Q: The target is V-type ATP synthase subunit F from Acholeplasmataceae.

Target sequence: MAKVDIVAIAEDDTVLLFNAIGIKTYTIKEKVALEKKIAELALEKCKIIYLSESLYELVPEVIEKYELESYPIIIPLPLKETKESVGIKQIKKNVEKAIGFDIL

Starting minibinder: SDEALRALMMAREAYVRSLEAIKRKKLSEEELRELEDAQRELGRSLTKFAREIFGEREARRRFREAQ

The predicted pose of the binder on its target:
Amino acid sequence: MAKVDIVAIAEDDTVLLFNAIGIKTYTIKEKVALEKKIAELALEKCKIIYLSESLYELVPEVIEKYELESYPIIIPLPLKETKESVGIKQIKKNVEKAIGFDIL
Amino acid sequence: SDEALRALMMAREAYVRSLEAIKRKKLSEEELRELEDAQRELGRSLTKFAREIFGEREARRRFREAQ
């Protein structure tokens, strides 16, 4: 059985970069497809689902459903390009200066 | 390489947010151990990926300094 403990989902292909750290990814733009994927992951006993903030806001009913359950833990991420471009550049500089942190 | 660094920063943010979310949930000890195991594996992958990115940037920096 494929072990799918941690998954990331976003509306565009920026999420694919998470594959480099072993996180399985899906690019999903539409509410119905997203709802189906989350339900499928829940049945497969997925533990953590990262959603872009846009997708998180798209499925409030799903978020509410799983809020009372242990799994999956659904976590919003700020993956929107336009909102975080300046902040990401500043964080990149901080991480480069902090070479030697094993935990970012 | 900027996109790889961006992914690392977002993955670190994801890791930090999942730690906070796990602390807020009322999980059994067994559930907490299962999540800690998954998070530990993710943390190792993040560290490995960070070493690859910073190793690459460090090599480029050393090359520039040797000019």
């Amino acid at each position: 059985m494929a072990k799918v403990d941690i998954v990331a989902i976003a509306e565009d292909d920026t999420v694919l970069l998470f594959n480099a750290i072993g996180i399985k990814t899906y690019t999903i733009k539409e509410k119905v497809a997203l709802e189906k994927k989350i339900a499928e992951l829940a049945l497969e006993k997925c533990k953590i689902i990262y959603l872009s903030e846009s997708l998180y806001e798209l499925v409030p009913e799903v978020i509410e459903k799983y809020e009372l359950e242990s799994y999956p833990i659904i976590i919003p991420l700020p993956l929107k390009e336009t909102k975080e471009s300046v902040g990401i550049k500043q964080i990149k500089k901080n991480v480069e200066k902090a070479i030697g942190f094993d935990i970012l | 390489s900027d996109e790889a660094l961006r992914a690392l920063m977002m993955a670190r943010e994801a890791y930090v947010r999942s730690l906070e979310a796990i602390k807020r949930k009322k999980l059994s000890e067994e559930e907490l151990r299962e999540l800690e195991d998954a998070q530990r594996e993710l943390g190792r992958s993040l560290t490995k990926f960070a070493r690859e990115i910073f190793g690459e940037r460090e090599a480029r920096r050393r090359f520039r300094e040797a000019q």

A: Every structure and binding outcome here comes from computation, not experiment.

Q: With the starting design as the template, what does Lys25→Asn do in the binder's loop?

A: Predicted affinity falls. Lys25 hydrogen-bonds to the backbone of target Tyr66, Glu67 and Glu69 and rests against Ile73. The candidate has no reliable modelled placement, but asparagine is probably too short to reach that backbone.

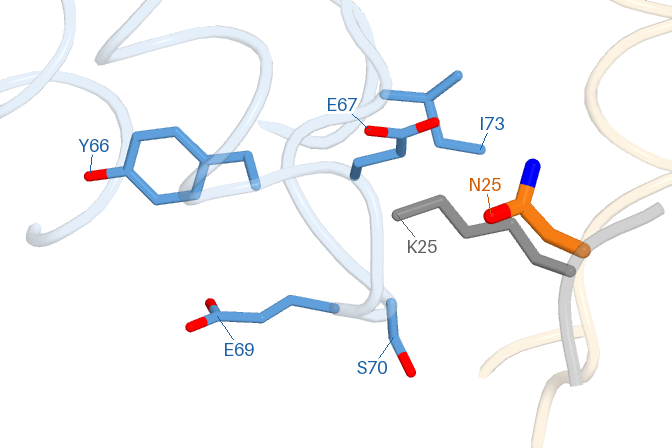
Lys25→Asn, with the old side chain gray, the new one orange, and target residues including Tyr66, Glu67 and Glu69 blue. These views use one predicted model apiece and draw its polar contacts as dashes; the text goes by what most predictions agree on, which may be fewer bonds.

Q: What about Leu8→Tyr + Arg17→Tyr in helix 1?

A: This pair lowers predicted affinity. Leu8 has no stable contact, whereas Arg17 lies against target Ile75 and Pro78 and hydrogen-bonds to the Pro76 backbone. Losing arginine seems the likelier cause, though the new contacts are uncertain.

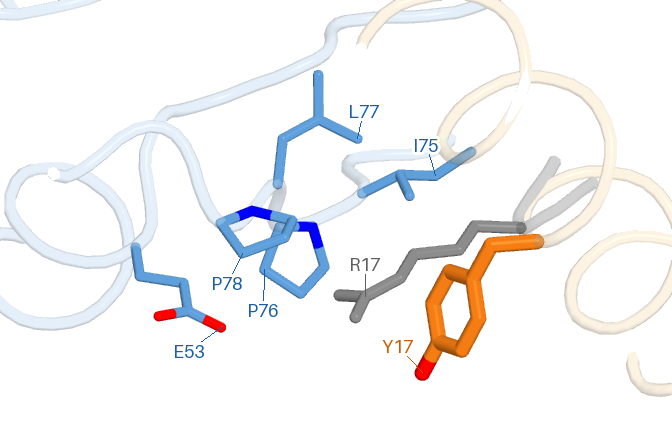
Arg17→Tyr, overlaid on the template's pose near target Ile75, Pro76 and Pro78.

Q: And Ala14→Asn + Ile22→Phe, in the same helix?

A: Predicted affinity falls sharply. Ala14 sits against target Tyr50 and Leu77, while binder Ile22 only grazes target Ile73. No dependable pose emerges; asparagine may crowd a space suited to alanine, but either replacement could contribute.

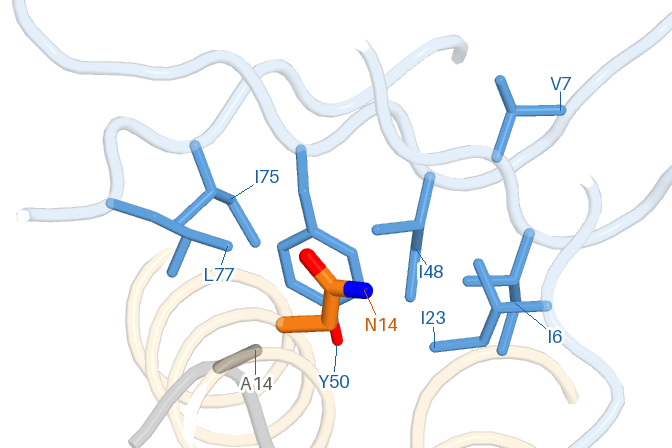
Ala14→Asn, overlaid on the template's pose near target Tyr50 and Leu77.

Q: How does Met9→Ile + Glu13→Val + Lys25→Val + Leu42→Val fare?

A: There is a large fall in predicted affinity. Besides removing the loop lysine, it alters Met9, which meets target Ile91, Lys92 and Val95, and helix 2's Leu42, which meets target Ile6, Ile21 and Ile23. Glu13 has no steady partner. The candidate cannot be placed reliably, and the effects cannot be separated.

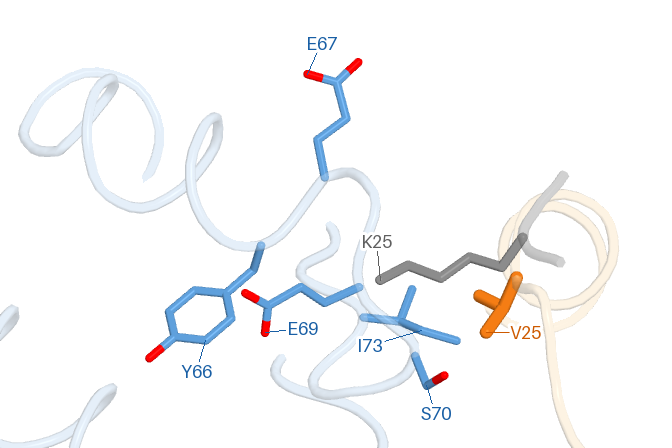
Lys25→Val beside target Tyr66, Glu67 and Glu69.

Q: What does Ala14→Pro do alone?

A: Predicted affinity falls steeply. The Ala14 backbone hydrogen-bonds to target Tyr50. Proline lacks an amide hydrogen and bends helices, so it plausibly distorts this contact, although the new pose is unresolved.

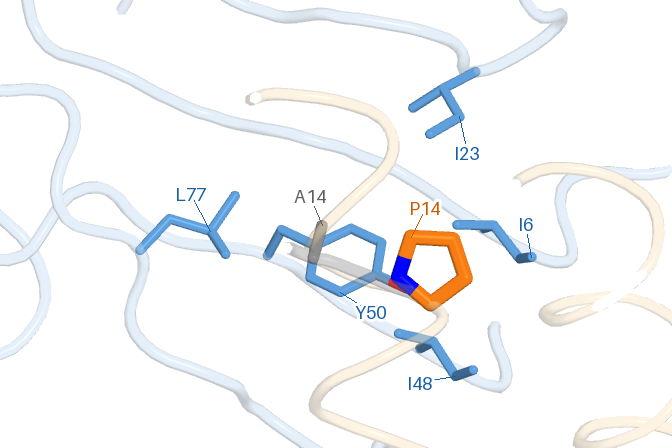
Ala14→Pro, overlaid on the template's pose near target Tyr50 and Leu77.

Q: And Arg17→Phe alone?

A: It brings a large fall in predicted affinity, with no trustworthy pose. Phenylalanine's side chain cannot hydrogen-bond to the backbone of target Pro76. Together with the tyrosine candidate, this suggests that a ring substitutes poorly for arginine's flexible stem and polar tip.

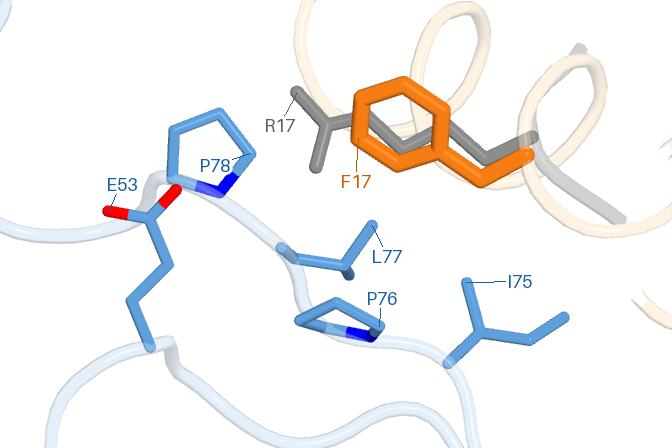
Arg17→Phe, overlaid on the template's pose near target Ile75, Pro76 and Pro78.

Q: What happens with Arg12→Met in helix 1?

A: Predicted affinity rises, and this candidate becomes the template. Arginine only brushes target Ile103, whereas methionine settles against Val95. A flexible nonpolar side chain probably suits that hydrophobic surface better than a charge, even though binder Met9 loses contact with target Lys92.

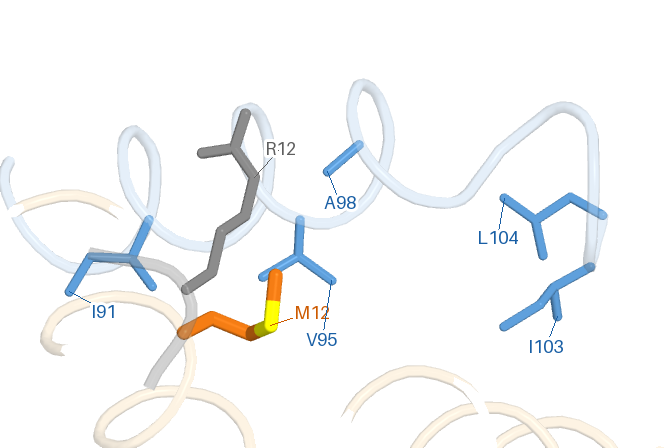
Arg12→Met near target Val95 and Ile103.

Q: What about Phe49→Leu in helix 2?

A: Predicted affinity is about unchanged, so the template stays. Phenylalanine covers target Ala20 and Ile21, while leucine just grazes Ile21, and binder Ser18 loses its packing against target Tyr50. The ring's contacts appear dispensable here.

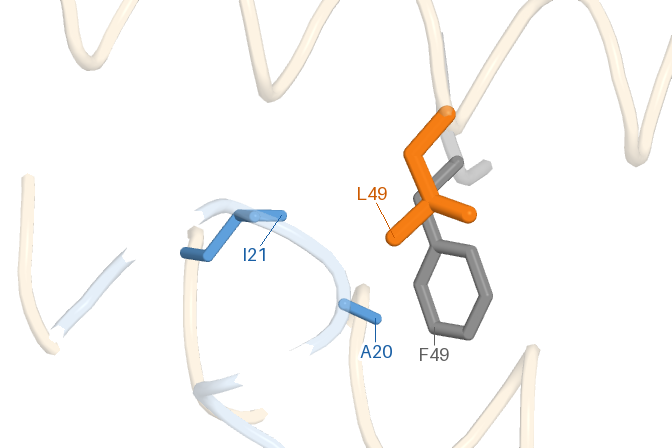
Phe49→Leu beside target Ala20 and Ile21.

Q: How does Ser18→Val + Leu27→Val + Glu31→Phe + Leu35→Met compare?

A: Predicted affinity falls a long way. In the template, Ser18 hydrogen-bonds to target Tyr50 and Glu31 to target Ser70, which the loop's Leu27 also touches. Leu35 nestles among target Lys47, Ile48, Tyr71 and Ile73. Losing the polar side chains may matter, but no reliable pose shows what takes their place.

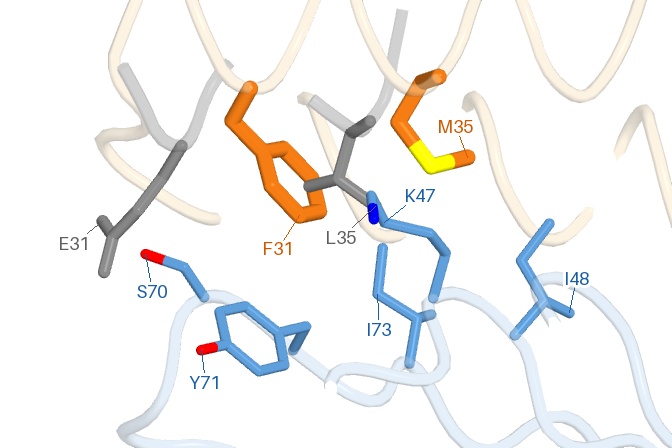
Leu35→Met + Glu31→Phe near target Lys47, Ser70 and Tyr71.

Q: And Met9→Ala + Met12→Val + Glu34→Arg + Leu46→Asn?

A: This candidate's predicted affinity falls heavily, and its placement is uncertain. Both methionines shrink beside the target helix carrying Ile91 and Val95. Arginine might repel target Lys47, which Glu34 touches, and asparagine is a polar substitute for the leucine against target Ile21. Any of these could contribute.

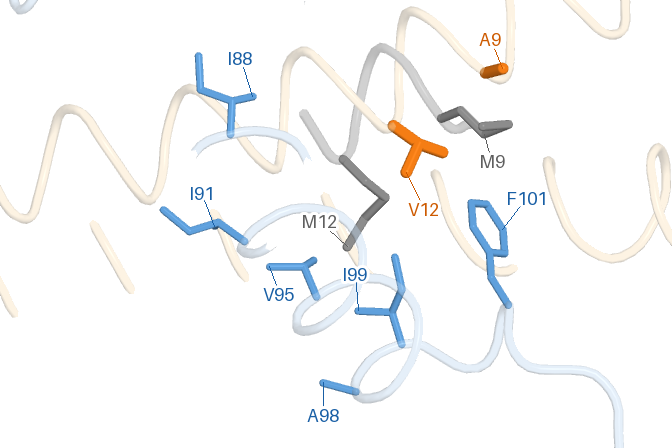
Met12→Val + Met9→Ala near target Ile88, Ile91 and Val95.

Q: What comes of Ala7→Phe + Leu35→Tyr, one in each helix?

A: Predicted affinity rises sharply, making this the template. Ala7 touches only target Leu17, while phenylalanine also reaches Phe18 and Ile21. Tyr35 keeps leucine's packing partners and adds hydrogen bonds to the backbone of target Lys47, Ser70 and Ile73. Wider hydrophobic coverage and a well-placed hydroxyl may both help, apparently outweighing lost contacts such as binder Glu31's backbone hydrogen bond to target Tyr71.

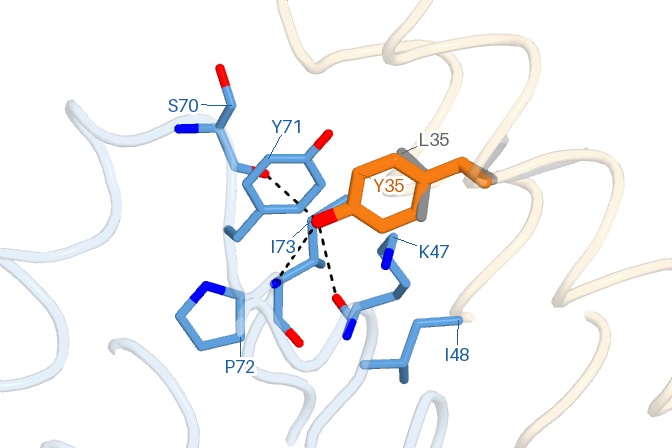
Leu35→Tyr among target Lys47, Ile48, Ser70, Tyr71 and Ile73.

Q: What about Leu8→Met + Glu13→Lys + Glu31→Gly + Phe49→Leu?

A: A steep fall in predicted affinity follows, and the binder shifts. Lys13 reaches target Pro78 and Met8 brushes target Val95, but Met12 loses its hold there. Gly31 gives up target Ser70 and Tyr71 and may loosen helix 2. Phe49→Leu alone is neutral in the earlier template, so the others seem likelier causes.

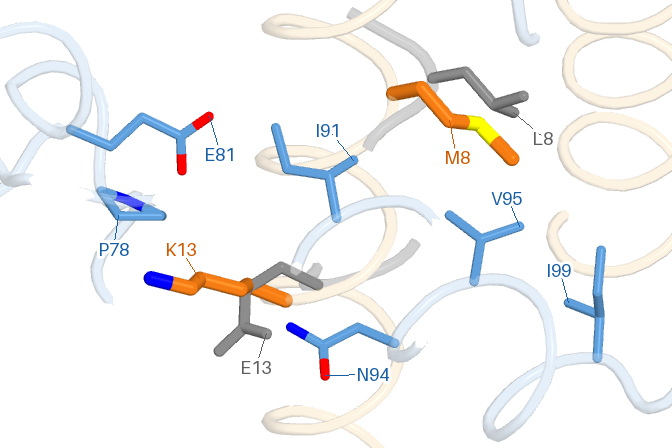
Glu13→Lys + Leu8→Met near target Pro78 and Val95.

Q: And Met12→Asp + Ala14→Ser + Lys25→Pro + Phe49→Tyr?

A: Predicted affinity falls sharply, again with a shifted pose. Asp12 puts a charge against target Ile91 and leaves Val95, Ser14 loses target Leu77, and Pro25 keeps none of lysine's contacts. Tyr49 retains phenylalanine's partners, which points toward the other replacements.

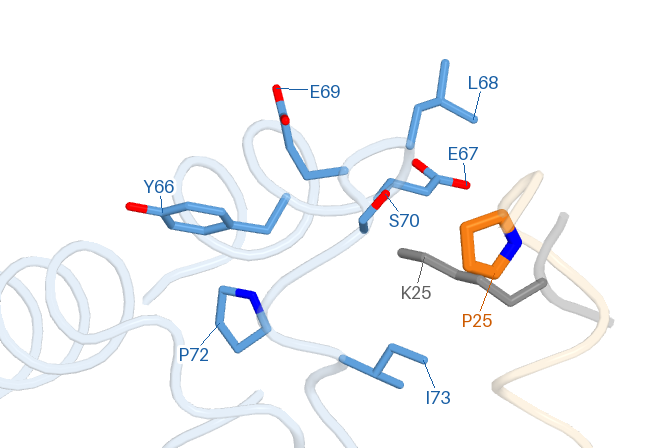
Lys25→Pro beside target Tyr66, Glu67 and Glu69.

Q: How does Met10→Ile + Lys25→Arg do?

A: Predicted affinity holds roughly level, and the template is kept. Ile10 only skims target Pro78 and Leu79, where methionine packs. Arg25 hydrogen-bonds to the backbone of target Tyr66, Glu69 and Pro72, consistent with this loop wanting a long hydrogen-bond donor.

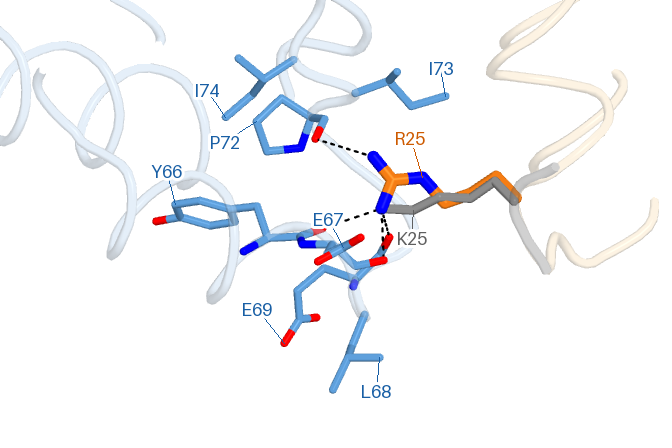
Lys25→Arg beside target Tyr66, Glu69 and Pro72.

Q: What does Tyr15→Phe + Glu34→Ile + Phe49→Trp + Phe54→Leu give?

A: It gives a large fall in predicted affinity. Ile34 still touches target Lys47 but loses the hydrogen bond to Tyr71, and Trp49 leaves target Ala20 and Ile21, perhaps because of its bulk. Leu54 trades target Leu104 for Phe101, while position 15 changes little. No single cause is isolated.

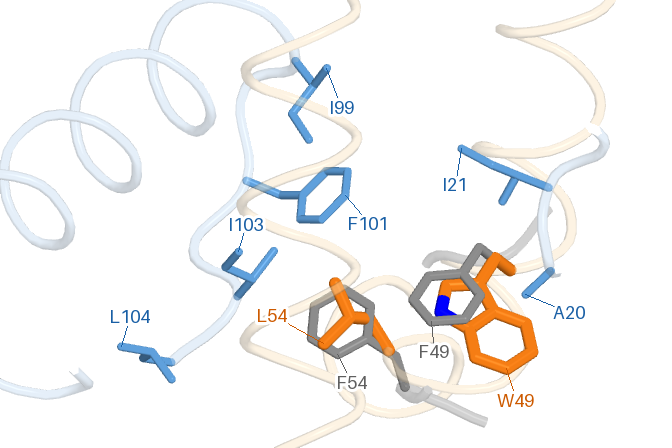
Phe54→Leu + Phe49→Trp with target Ala20, Ile21, Phe101 and Leu104.

Q: And Phe7→Val + Glu13→Lys + Glu31→Met + Phe54→His?

A: Here predicted affinity falls. Val7 loses target Phe18 and Ile21, Met31 loses the hydrogen bond to target Ser70, and His54 scarcely reaches the target's tail. Lys13 gains a salt bridge to target Glu81, but the gains apparently cannot cover those losses.

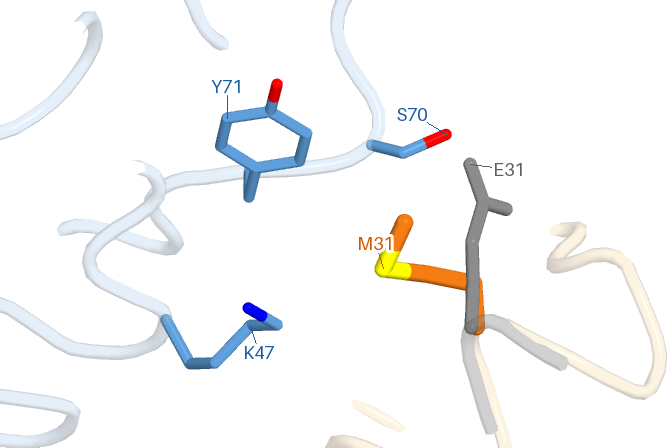
Glu31→Met near target Lys47, Ser70 and Tyr71.

Q: What about Ser45→Ala + Leu46→Ile + Thr47→Lys + Phe49→Tyr, all in helix 2?

A: Predicted affinity rises, and all four enter the template. The contacts do not readily explain it: positions 45, 46 and 49 still touch target Ile21, serine's hydrogen bond is gone, and binder position 47 has no steady partner. Elsewhere, Met10 gains target Leu77 while Leu42 loses target Ile21. Alanine and lysine may stabilize the helix better than serine and threonine.

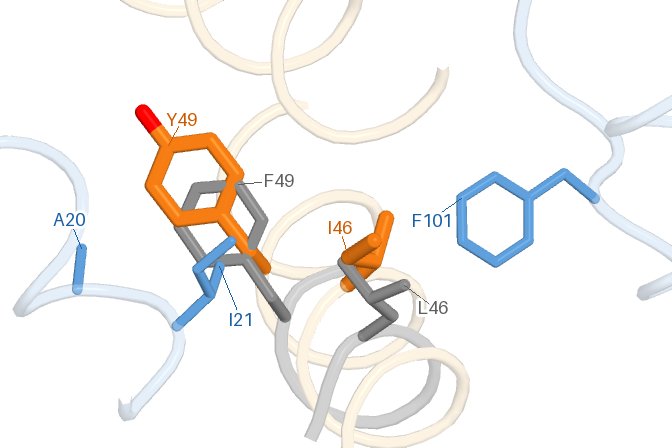
Phe49→Tyr + Leu46→Ile near target Ala20, Ile21 and Phe101.

Q: What does Tyr35→Glu do alone?

A: Predicted affinity falls steeply. Glutamate touches only target Lys47, losing tyrosine's hydrogen bonds and its packing against target Ile48, Tyr71 and Ile73. The site appears to want a ring with a donor hydroxyl more than a negative charge.

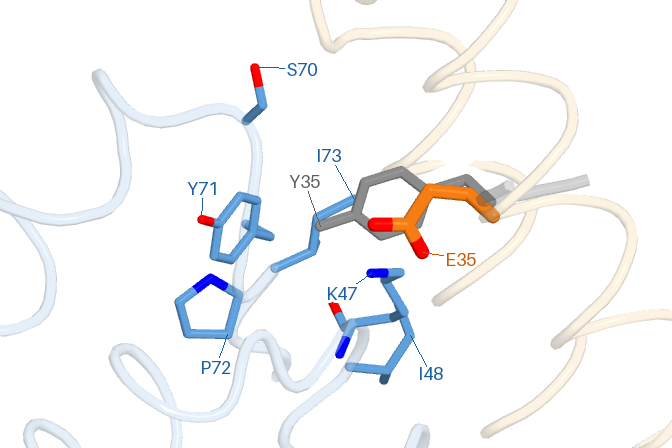
Tyr35→Glu among target Lys47, Ile48, Tyr71 and Ile73.

Q: And Arg6→His + Met10→Phe + Arg17→Glu + Phe54→Tyr?

A: The result is a fall in predicted affinity. Phe10 keeps target Pro78 but loses Leu77 and Leu79, and Glu17 loses the hydrogen bond to target Pro76. Tyr54 moves from target Leu104 to Phe101, while position 6 stays unengaged. The loss at 17 fits the earlier candidates, though it is not isolated here.

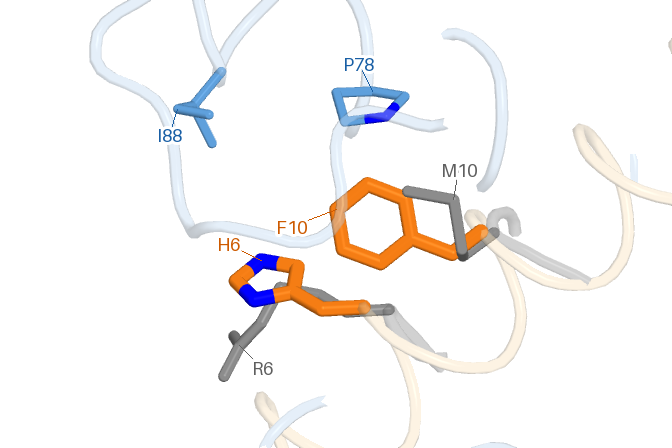
Met10→Phe + Arg6→His near target Pro78 and Ile88, with the template overlaid on the candidate's pose.

Q: Which design is best overall?

A: It carries Ala7→Phe + Arg12→Met + Leu35→Tyr + Ser45→Ala + Leu46→Ile + Thr47→Lys + Phe49→Tyr. Its predicted affinity is far above the starting design's, and its interface is modelled with confidence.

Final sequence: SDEALRFLMMAMEAYVRSLEAIKRKKLSEEELREYEDAQRELGRAIKKYAREIFGEREARRRFREAQ

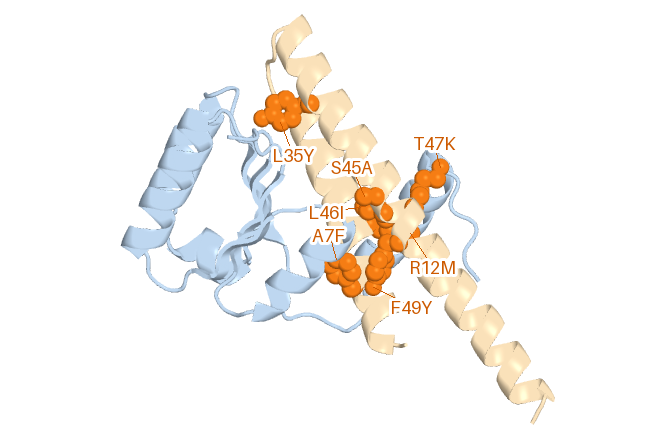
The final complex, with the target pale blue, the binder pale orange and side chains that differ from the start as orange spheres.

Q: What does this target want from a binder?

A: The predictions favor hydrogen-bond donors that reach the target's backbone: arginine at binder position 17, lysine or arginine at 25, and tyrosine at 35. They also favor nonpolar coverage, with Met12 against target Val95 and probably Phe7 against target Leu17, Phe18 and Ile21. Small Ala14 is worth keeping, as are polar Ser18, Glu31 and Glu34, though support for those three comes only from combined replacements. Position 49 accepts phenylalanine, leucine or tyrosine.

The predictions disfavor proline at 14, rings at 17, short side chains at 25 and glutamate at 35, and they suggest that new contacts elsewhere seldom repay the loss of these anchors.